A tyrosine at the end of a short helix, followed by a glycine turn and a second helix, was the most distinctive residue of this site. The target was a GGDEF domain-containing protein from Anaerostipes, possibly just one domain of it, and the binder was a 123-residue nanobody.

Target sequence: MFTGDKASARLFCMERDITELKQQQIKLKTSAMLDGSTGLYNKKTSEHMIRQRLGKQSEGQKYALFMIDIDDFKAINDSYGHMEGDAVIAQTALQLKKLFSPADITGRFGGDEFIVFFDEISDRKEIEEKAEKIKEMLRSAGMNVSFSVGIAVSEGRNMTFEVLYKKADSALYATKQRGKDGYTIYTVSEV

Starting nanobody: QVQLVESGGGLVQAGGSLRLSCAASGRTISRYSMGWFRQAPGKERESVAAIGAITSGRHYADSVKGRFTISRDNSKNTVYLQMNSLKPEDTAVYYCAALRNLDGFTADEVLYWGQGTQVTVSS

Co-folded model of the target and the binder:
């Protein structure tokens, strides 16, 4: 009688079942963290991760929050259709993934709105270089689409996400008021 | 006004290849989504392939997916349709079109039609 063989087969099947359950749990957790259409972090996860990262900043450590809007996105949908609008969103996400590393926090906050948290900055010129690359990232790929970017730069350990976000949003508004297709950088101090 | 003139049609054996060209004049095509349509004898004109104005995203009818490739060269004001692994059921007059937009990818969205070029695929 092959009782040992049957017991080995059942143990193997149980081990496979536990592995499959773990894989399923990982997939569920990952999908809950990501925007389904772009694969960037969703709004909730982005906010959570940024708050955690801010809480771990050292004194003197610089970081920046980028808020990025696709210029005239409604007009793109109205003039070219929603399939083109969806393609523009997908291309934006693809280019942002190329410009930033997996260590950066890149998320989609709305339909045409994206956010990036970029820290461990040693040279302010890094922020300006990233901003310029974001501004041009679709045009450099041959697509006639521009962006408005608002950037809040800060340092140190007492910054909250809410303060940083409000300042980045104000910078974004300033960019839009100057005719879009550009960026504005504000420095935010601890008070 | 955009004028569209197709070329490259003809007789080809099944399994063969053809490349259609659509030369545009009057205005640049860079501002238009572009498409190819076809009409077989006794049938309605149907969508074949389209390419987006902004992203150059490519879209195909299920019947040609994997066999046909649409492309554009804005510097030459030209759209192409590479047709591989041709079948007798691909026999039709092929029309280049400038589209209002890609939603639905239907004849209702066509702003300007070309004159058409005949493609005949023999068994």
């Amino acid at each position: 009688m092959f009782t040992g063989d049957k017991a080995s087969a059942r143990l193997f099947c149980m081990e496979r079942d536990i592995t499959e359950l773990k894989q399923q749990q990982i997939k569920l957790k990952t999908s809950a963290m990501l925007d389904g259409s772009t694969g960037l972090y969703n709004k909730k996860t982005s906010e959570h991760m940024i708050r955690q990262r801010l809480g771990k900043q050292s004194e003197g450590q610089k970081y920046a929050l980028f808020m990025i809007d696709i210029d005239d996105f409604k007009a793109i949908n109205d003039s070219y259709g929603h399939m083109e609008g969806d393609a523009v969103i997908a291309q934006t996400a693809l280019q942002l993934k190329k410009l930033f590393s997996p260590a950066d926090i890149t998320g989609r906050f709305g339909g045409d709105e994206f956010i990036v948290f970029f820290d461990e900055i040693s040279d302010r010129k890094e922020i300006e270089e990233k901003a310029e690359k974001i501004k041009e990232m679709l045009r450099s790929a041959g697509m006639n689409v521009s962006f408005s970017v608002g950037i809040a730069v800060s340092e140190g350990r007492n910054m909250t996400f809410e303060v940083l976000y409000k300042k980045a949003d104000s910078a974004l508004y300033a960019t839009k008021q100057r005719g879009k297709d550009g960026y504005t950088i504000y420095t935010v101090s601890e008070v | 006004q955009v004028q569209l003139v197709e070329s490259g049609g003809g007789l080809v054996q099944a399994g063969g290849s053809l490349r259609l060209s659509c030369a545009a004049s009057g205005r640049t095509i860079s501002r238009y989504s572009m498409g190819w349509f076809r009409q077989a004898p006794g049938k309605e004109r149907e969508s074949v392939a389209a390419i987006g104005a902004i992203t150059s995203g490519r879209h195909y009818a299920d019947s040609v997916k994997g066999r046909f490739t649409i492309s554009r060269d804005n510097s030459k004001n030209t759209v192409y349709l590479q047709m591989n692994s041709l079948k007798p059921e691909d026999t039709a007059v092929y029309y280049c079109a400038a589209l209002r937009n890609l939603d639905g990818f239907t004849a209702d969205e066509v702003l300007y039609w070309g004159q058409g070029t005949q493609v005949t695929v023999s068994s």

Every structure and binding outcome here came from computation, not experiment. Residues were numbered sequentially along each chain, without an antibody numbering scheme. Each candidate was built from and compared with the baseline, meaning the best design up to that point. The starting nanobody could not be placed on the target with confidence.

## Candidate 1: R31Y, N101L, D103S

After R31Y in CDR1 and N101L and D103S in CDR3, the binder was predicted to hold the target more loosely than the baseline. The substitutions removed two charges and added hydrophobic surface. Neither design had a reliable pose, so contacts could not explain the difference, and the starting sequence was kept.

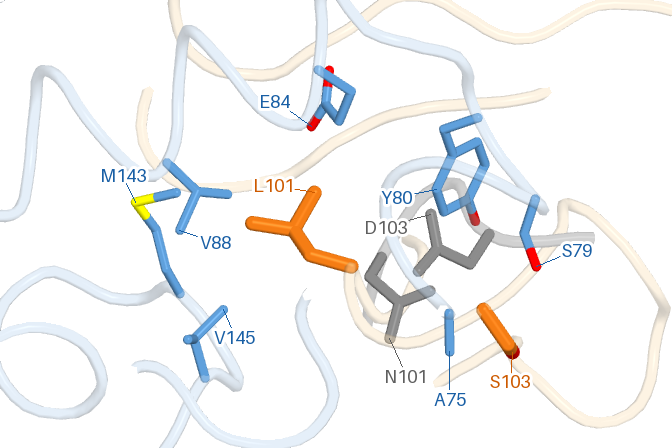
N101L and D103S near target Y80 and E84, with the old binder laid onto the new pose, old side chains in gray, new ones in orange and target residues in blue. Throughout, dashed lines are the polar contacts of just the one model drawn; a bond that most other predictions lack is treated as absent in the text.

## Candidate 2: L102I

With L102I installed in CDR3, the nanobody was predicted to be a superior binder. A credible pose emerged, in which I102 lay against target M83 and E84 and formed a backbone-to-backbone hydrogen bond with target Y80. Isoleucine branches closer to the backbone than leucine does, which may have favored a loop shape suited to that bond. This became the baseline.

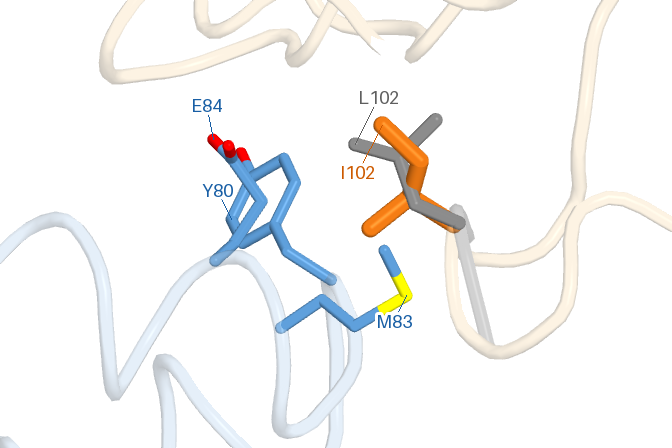
L102I with target Y80, M83 and E84.

## Candidate 3: T55Y, G104H

T55Y in CDR2 and G104H in CDR3 seemed to diminish predicted affinity. T55 had hydrogen bonded to target E84 through both backbone and side chain, while nestling against A87, V88 and M143. G104 had only grazed target M83. The candidate lacked a dependable pose and was dropped; either new ring could have been too bulky for its place.

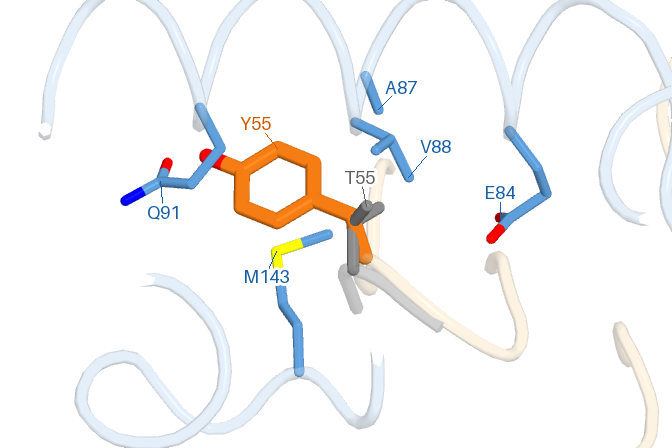
T55Y with target E84, A87, V88 and M143.

## Candidate 4: T55P, N101Y

With T55P in CDR2 and N101Y in CDR3, predicted affinity decreased sharply. Proline has neither the backbone NH nor the hydroxyl that threonine could offer target E84. N101 had rested on target Y80 and G81, where tyrosine might have been crowded. No reliable pose remained to separate these effects, and the baseline stood.

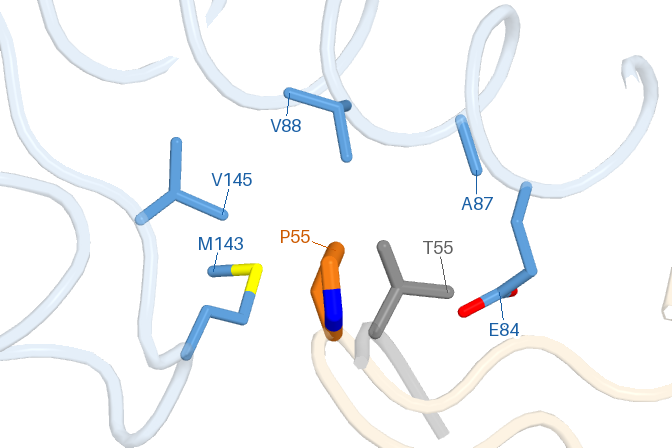
T55P laid onto the earlier design's pose, beside target E84, A87, V88 and M143.

## Candidate 5: I54V, H59K

When the binder underwent I54V and H59K, both in CDR2, its complex was expected to form far less readily. I54 had touched target I76 and Y80, with its backbone hydrogen bonded to E84, and H59 had leaned on target M83. Shortening one side chain and replacing the other's ring with a flexible, charged chain may have weakened both contacts. The pose became uncertain, and neither substitution was kept.

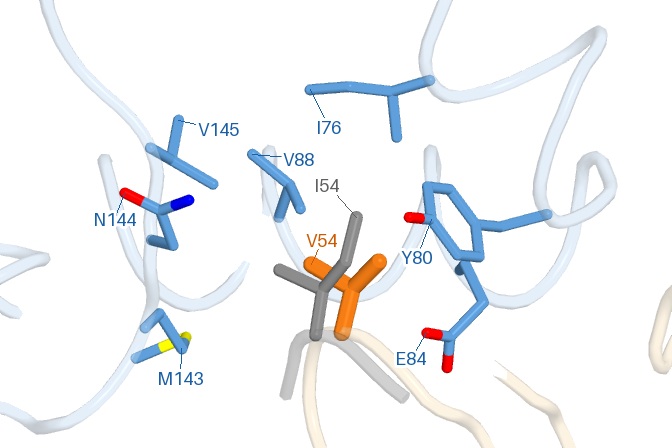
I54V with target I76, Y80 and E84.

## Candidate 6: N101V, I102Y

N101V and I102Y in CDR3 appeared to hurt predicted binding. These neighbors had together covered target Y80, G81, M83 and E84, and the candidate could no longer be placed confidently. Valine's branching or tyrosine's bulk may have disturbed the fit around the target's turn. The baseline was unchanged.

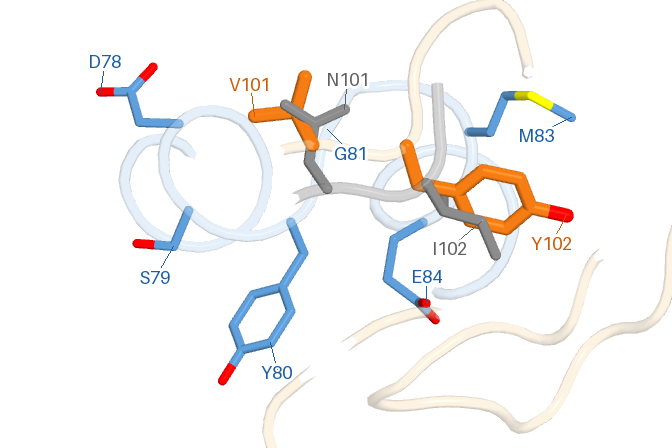
N101V and I102Y with target Y80, G81, M83 and E84.

## Candidate 7: I102E, D103G

After I102E and D103G in CDR3, the modelled hold on the target was much looser than the baseline's. D103 had sat against target G81 and H82 and hydrogen bonded to the backbone of H82 and M83. Aspartate suits the exposed NH groups at the start of a helix, and glycine has no side chain to meet them. Glutamate at 102 may also have been repelled by target E84. The candidate had no trustworthy pose and was discarded.

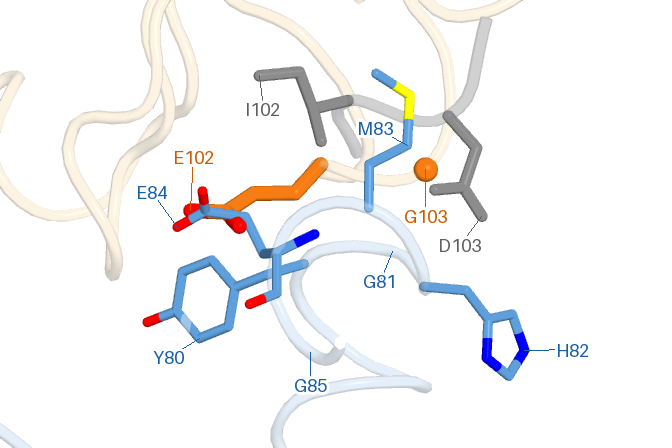
I102E and D103G laid onto the earlier design's pose, beside target H82, M83 and E84.

## Candidate 8: R100Y

With R100Y installed in CDR3, the nanobody was predicted to be an inferior binder. R100 had only brushed target S79, yet the confident pose disappeared with it. So slight a contact did not explain the result, though arginine may have supported the loop's shape. R100 was retained.

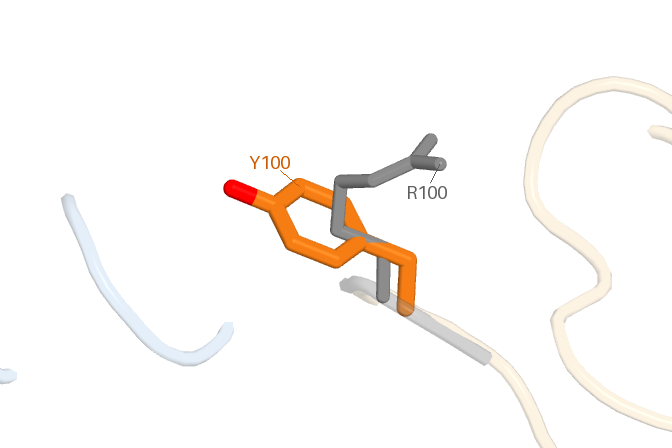
R100Y, with no target residue close enough to be drawn.

## Candidate 9: R100Y, I102F

R100Y together with I102F seemed to reduce predicted affinity. Phenylalanine replaced the compact side chain that had met target M83 and E84, and no dependable pose was found. Since R100Y had lost ground alone, the result showed only that the ring at 102 did not rescue it. Both were set aside.

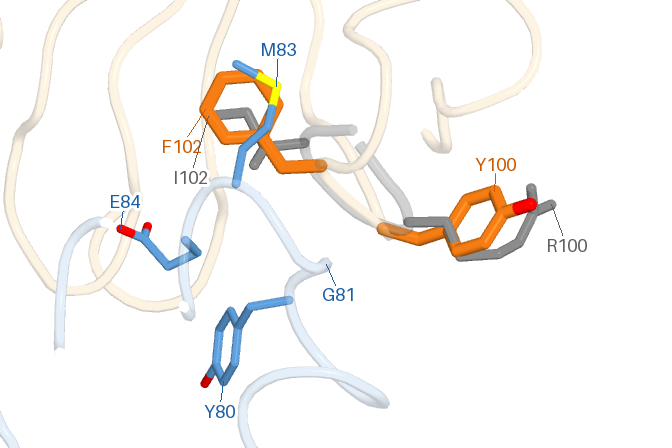
R100Y and I102F, with target Y80, M83 and E84.

## Candidate 10: I54T, I102L

With I54T in CDR2 and I102L in CDR3, affinity was expected to fall steeply. Threonine put a smaller, polar group where I54 had met the hydrophobic target residues I76 and Y80. I102L reversed the substitution that had first produced a credible pose, and that pose was lost again. Both could have contributed, and the baseline stayed.

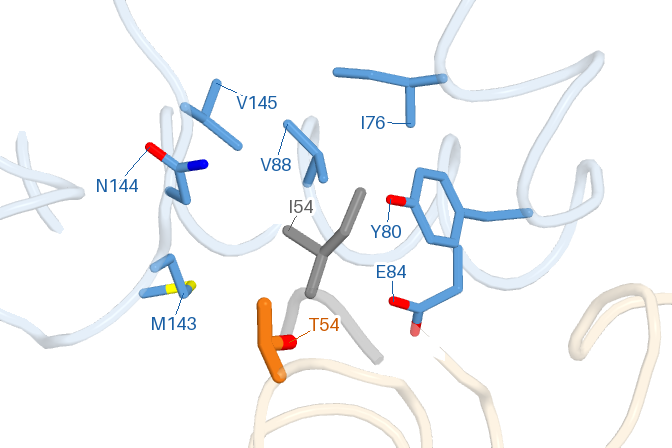
I54T laid onto the earlier design's pose, beside target I76, Y80 and E84.

## Candidate 11: G52K, I102V, G104Y

When the binder underwent G52K in CDR2 and I102V and G104Y in CDR3, the complex was predicted to form much less readily. G52 and G104 had lightly touched target E84 and M83, respectively. Large side chains there may have crowded the interface or restricted the loops, while valine offered M83 less surface than I102 had. The candidate had no reliable placement and was not kept.

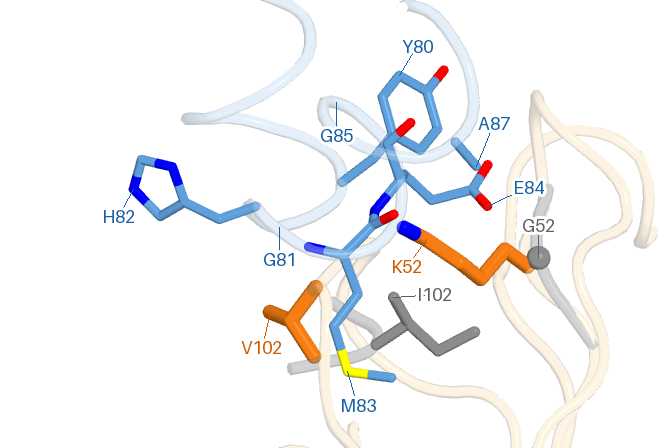
G52K and I102V laid onto the earlier design's pose, beside target Y80, M83 and E84.

## Candidate 12: R31E, I54L

R31E in CDR1 and I54L in CDR2 appeared to help predicted binding. L54 kept the contacts with target I76 and Y80 and the backbone hydrogen bond to E84, and also reached V88 and V145. Leucine's more distant branch plausibly fitted this hydrophobic patch better. R31 had skimmed target Y80, whereas E31 made no lasting contact, and binder I102 stopped touching target E84. The pair entered the baseline together, with their separate shares unresolved.

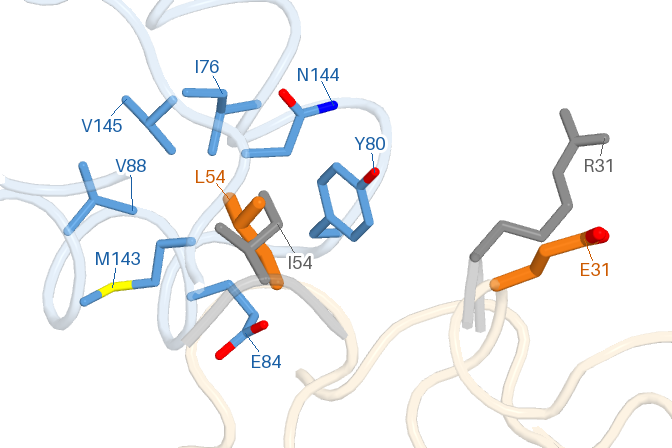
R31E and I54L, with target I76, Y80, V88 and V145.

## Candidate 13: D103L, G104V

After D103L and G104V in CDR3, the binder was predicted to grip the target far more loosely. Leucine could not reproduce the hydrogen bonds from D103 to the backbone of target H82 and M83, and valine added bulk beside M83. As in candidate 7, replacing D103 accompanied a large loss and an uncertain pose, although a neighbor had changed each time. The baseline was retained.

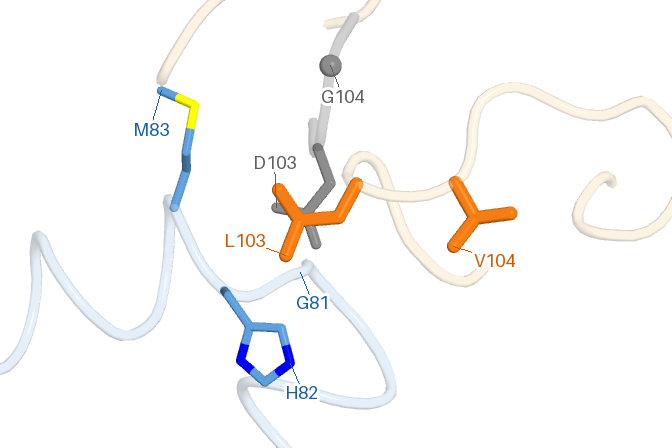
D103L and G104V with target G81, H82 and M83.

## Candidate 14: S33A, S56G, G57V

With S33A in CDR1 and S56G and G57V in CDR2, the nanobody was modelled as a superior binder. G57 had only grazed target E84, but V57 settled against M83, E84 and A87. G56 gained a faint contact with E84, while position 33 had no steady contact before or after. Binder T55 stopped packing against E84, and I102 lost its backbone hydrogen bond to target Y80. The added hydrophobic contact at 57 was a plausible source of the gain, but it was not tested alone. All three substitutions were carried forward.

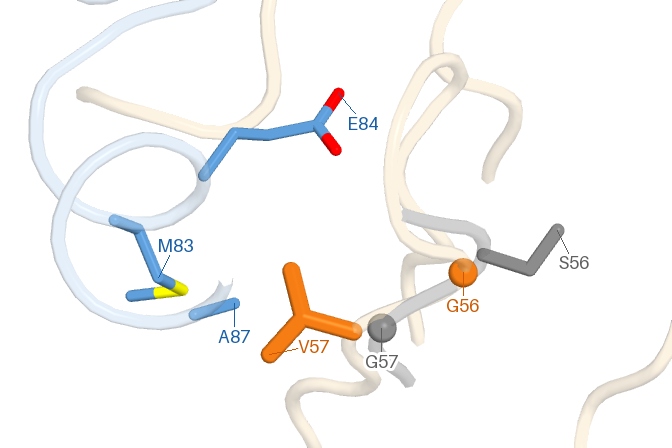
S56G and G57V with target M83, E84 and A87.

## Candidate 15: E31R

E31R, which restored the original CDR1 residue, seemed to diminish predicted affinity. Neither side chain touched the target consistently, so contacts did not explain the preference; an effect on overall charge or loop shape was possible. The reversal indicated that E31 was useful in this design, and it stayed.

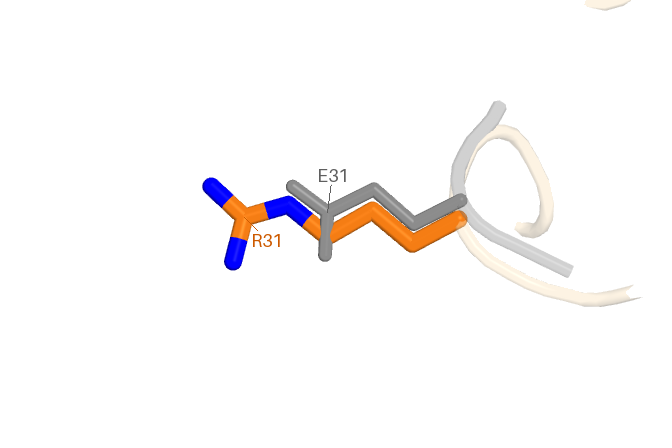
E31R, with no target residue near enough to be drawn.

## Candidate 16: A53P, V57D

With A53P and V57D in CDR2, predicted affinity dropped sharply. P53 still touched target Y80 but, lacking an NH, lost the backbone hydrogen bond from A53 to target E84. D57 kept only the contact with A87, giving up M83 and E84, perhaps because the two carboxylates repelled each other. Binder T55 again packed against E84, but this did not compensate, and the candidate was dropped.

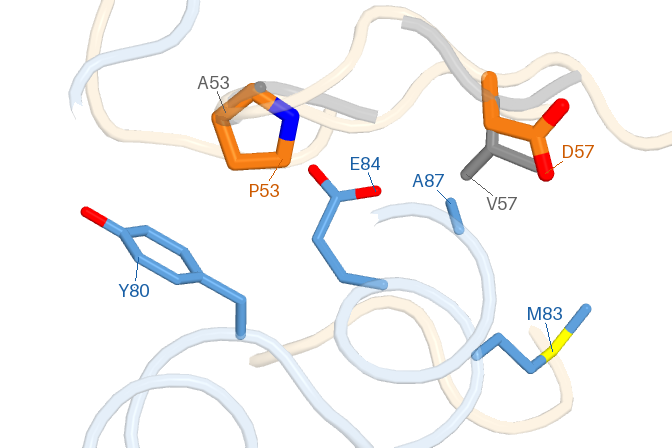
A53P and V57D with target Y80, M83, E84 and A87.

## What the predictions favored

Candidate 14 was the best design overall, carrying R31E, S33A, I54L, S56G, G57V and L102I. It was predicted to bind far better than the starting nanobody, with moderate confidence in its interface.

Final sequence: QVQLVESGGGLVQAGGSLRLSCAASGRTISEYAMGWFRQAPGKERESVAAIGALTGVRHYADSVKGRFTISRDNSKNTVYLQMNSLKPEDTAVYYCAALRNIDGFTADEVLYWGQGTQVTVSS

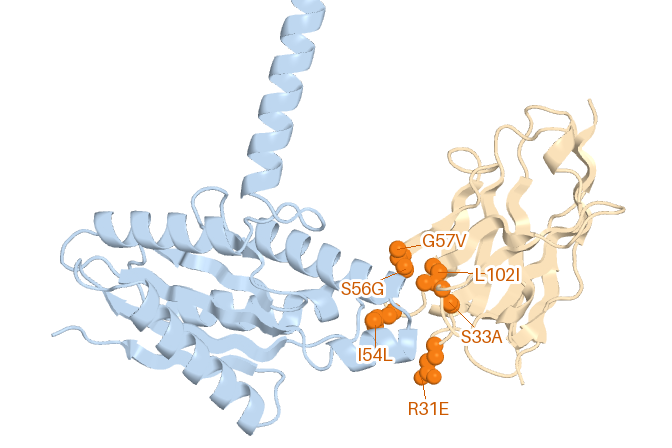
The whole final complex, with the target in pale blue, the binder in pale orange and side chains that differ from the start as orange spheres.

The predictions favored a CDR2 that surrounded target E84 with hydrogen bond donors: the backbones of A53, L54 and T55, and the T55 hydroxyl. Around these, the target suited modestly sized, largely hydrophobic side chains. In the final model, binder A53 met Y80, L54 met Y80 and V145, T55 met A87, V88 and M143, V57 met M83, E84 and A87, and H59 met M83.

In CDR3, the favored arrangement placed N101 against target Y80 and G81, isoleucine at 102 against M83, and aspartate at 103 to accept hydrogen bonds from the backbone of H82 and M83. Glutamate over arginine at 31, and arginine over tyrosine at 100, were also preferred, for reasons the contacts did not reveal.

The predictions argued against proline at 53 or 55, acidic residues at 57 or 102 near target E84, smaller side chains at 54, aromatic rings at 55, 101 or 102, bulk at 52 or 104, and removal of D103. These cautions came from combined substitutions, so they were less certain than the preferences isolated at 31, 100 and 102.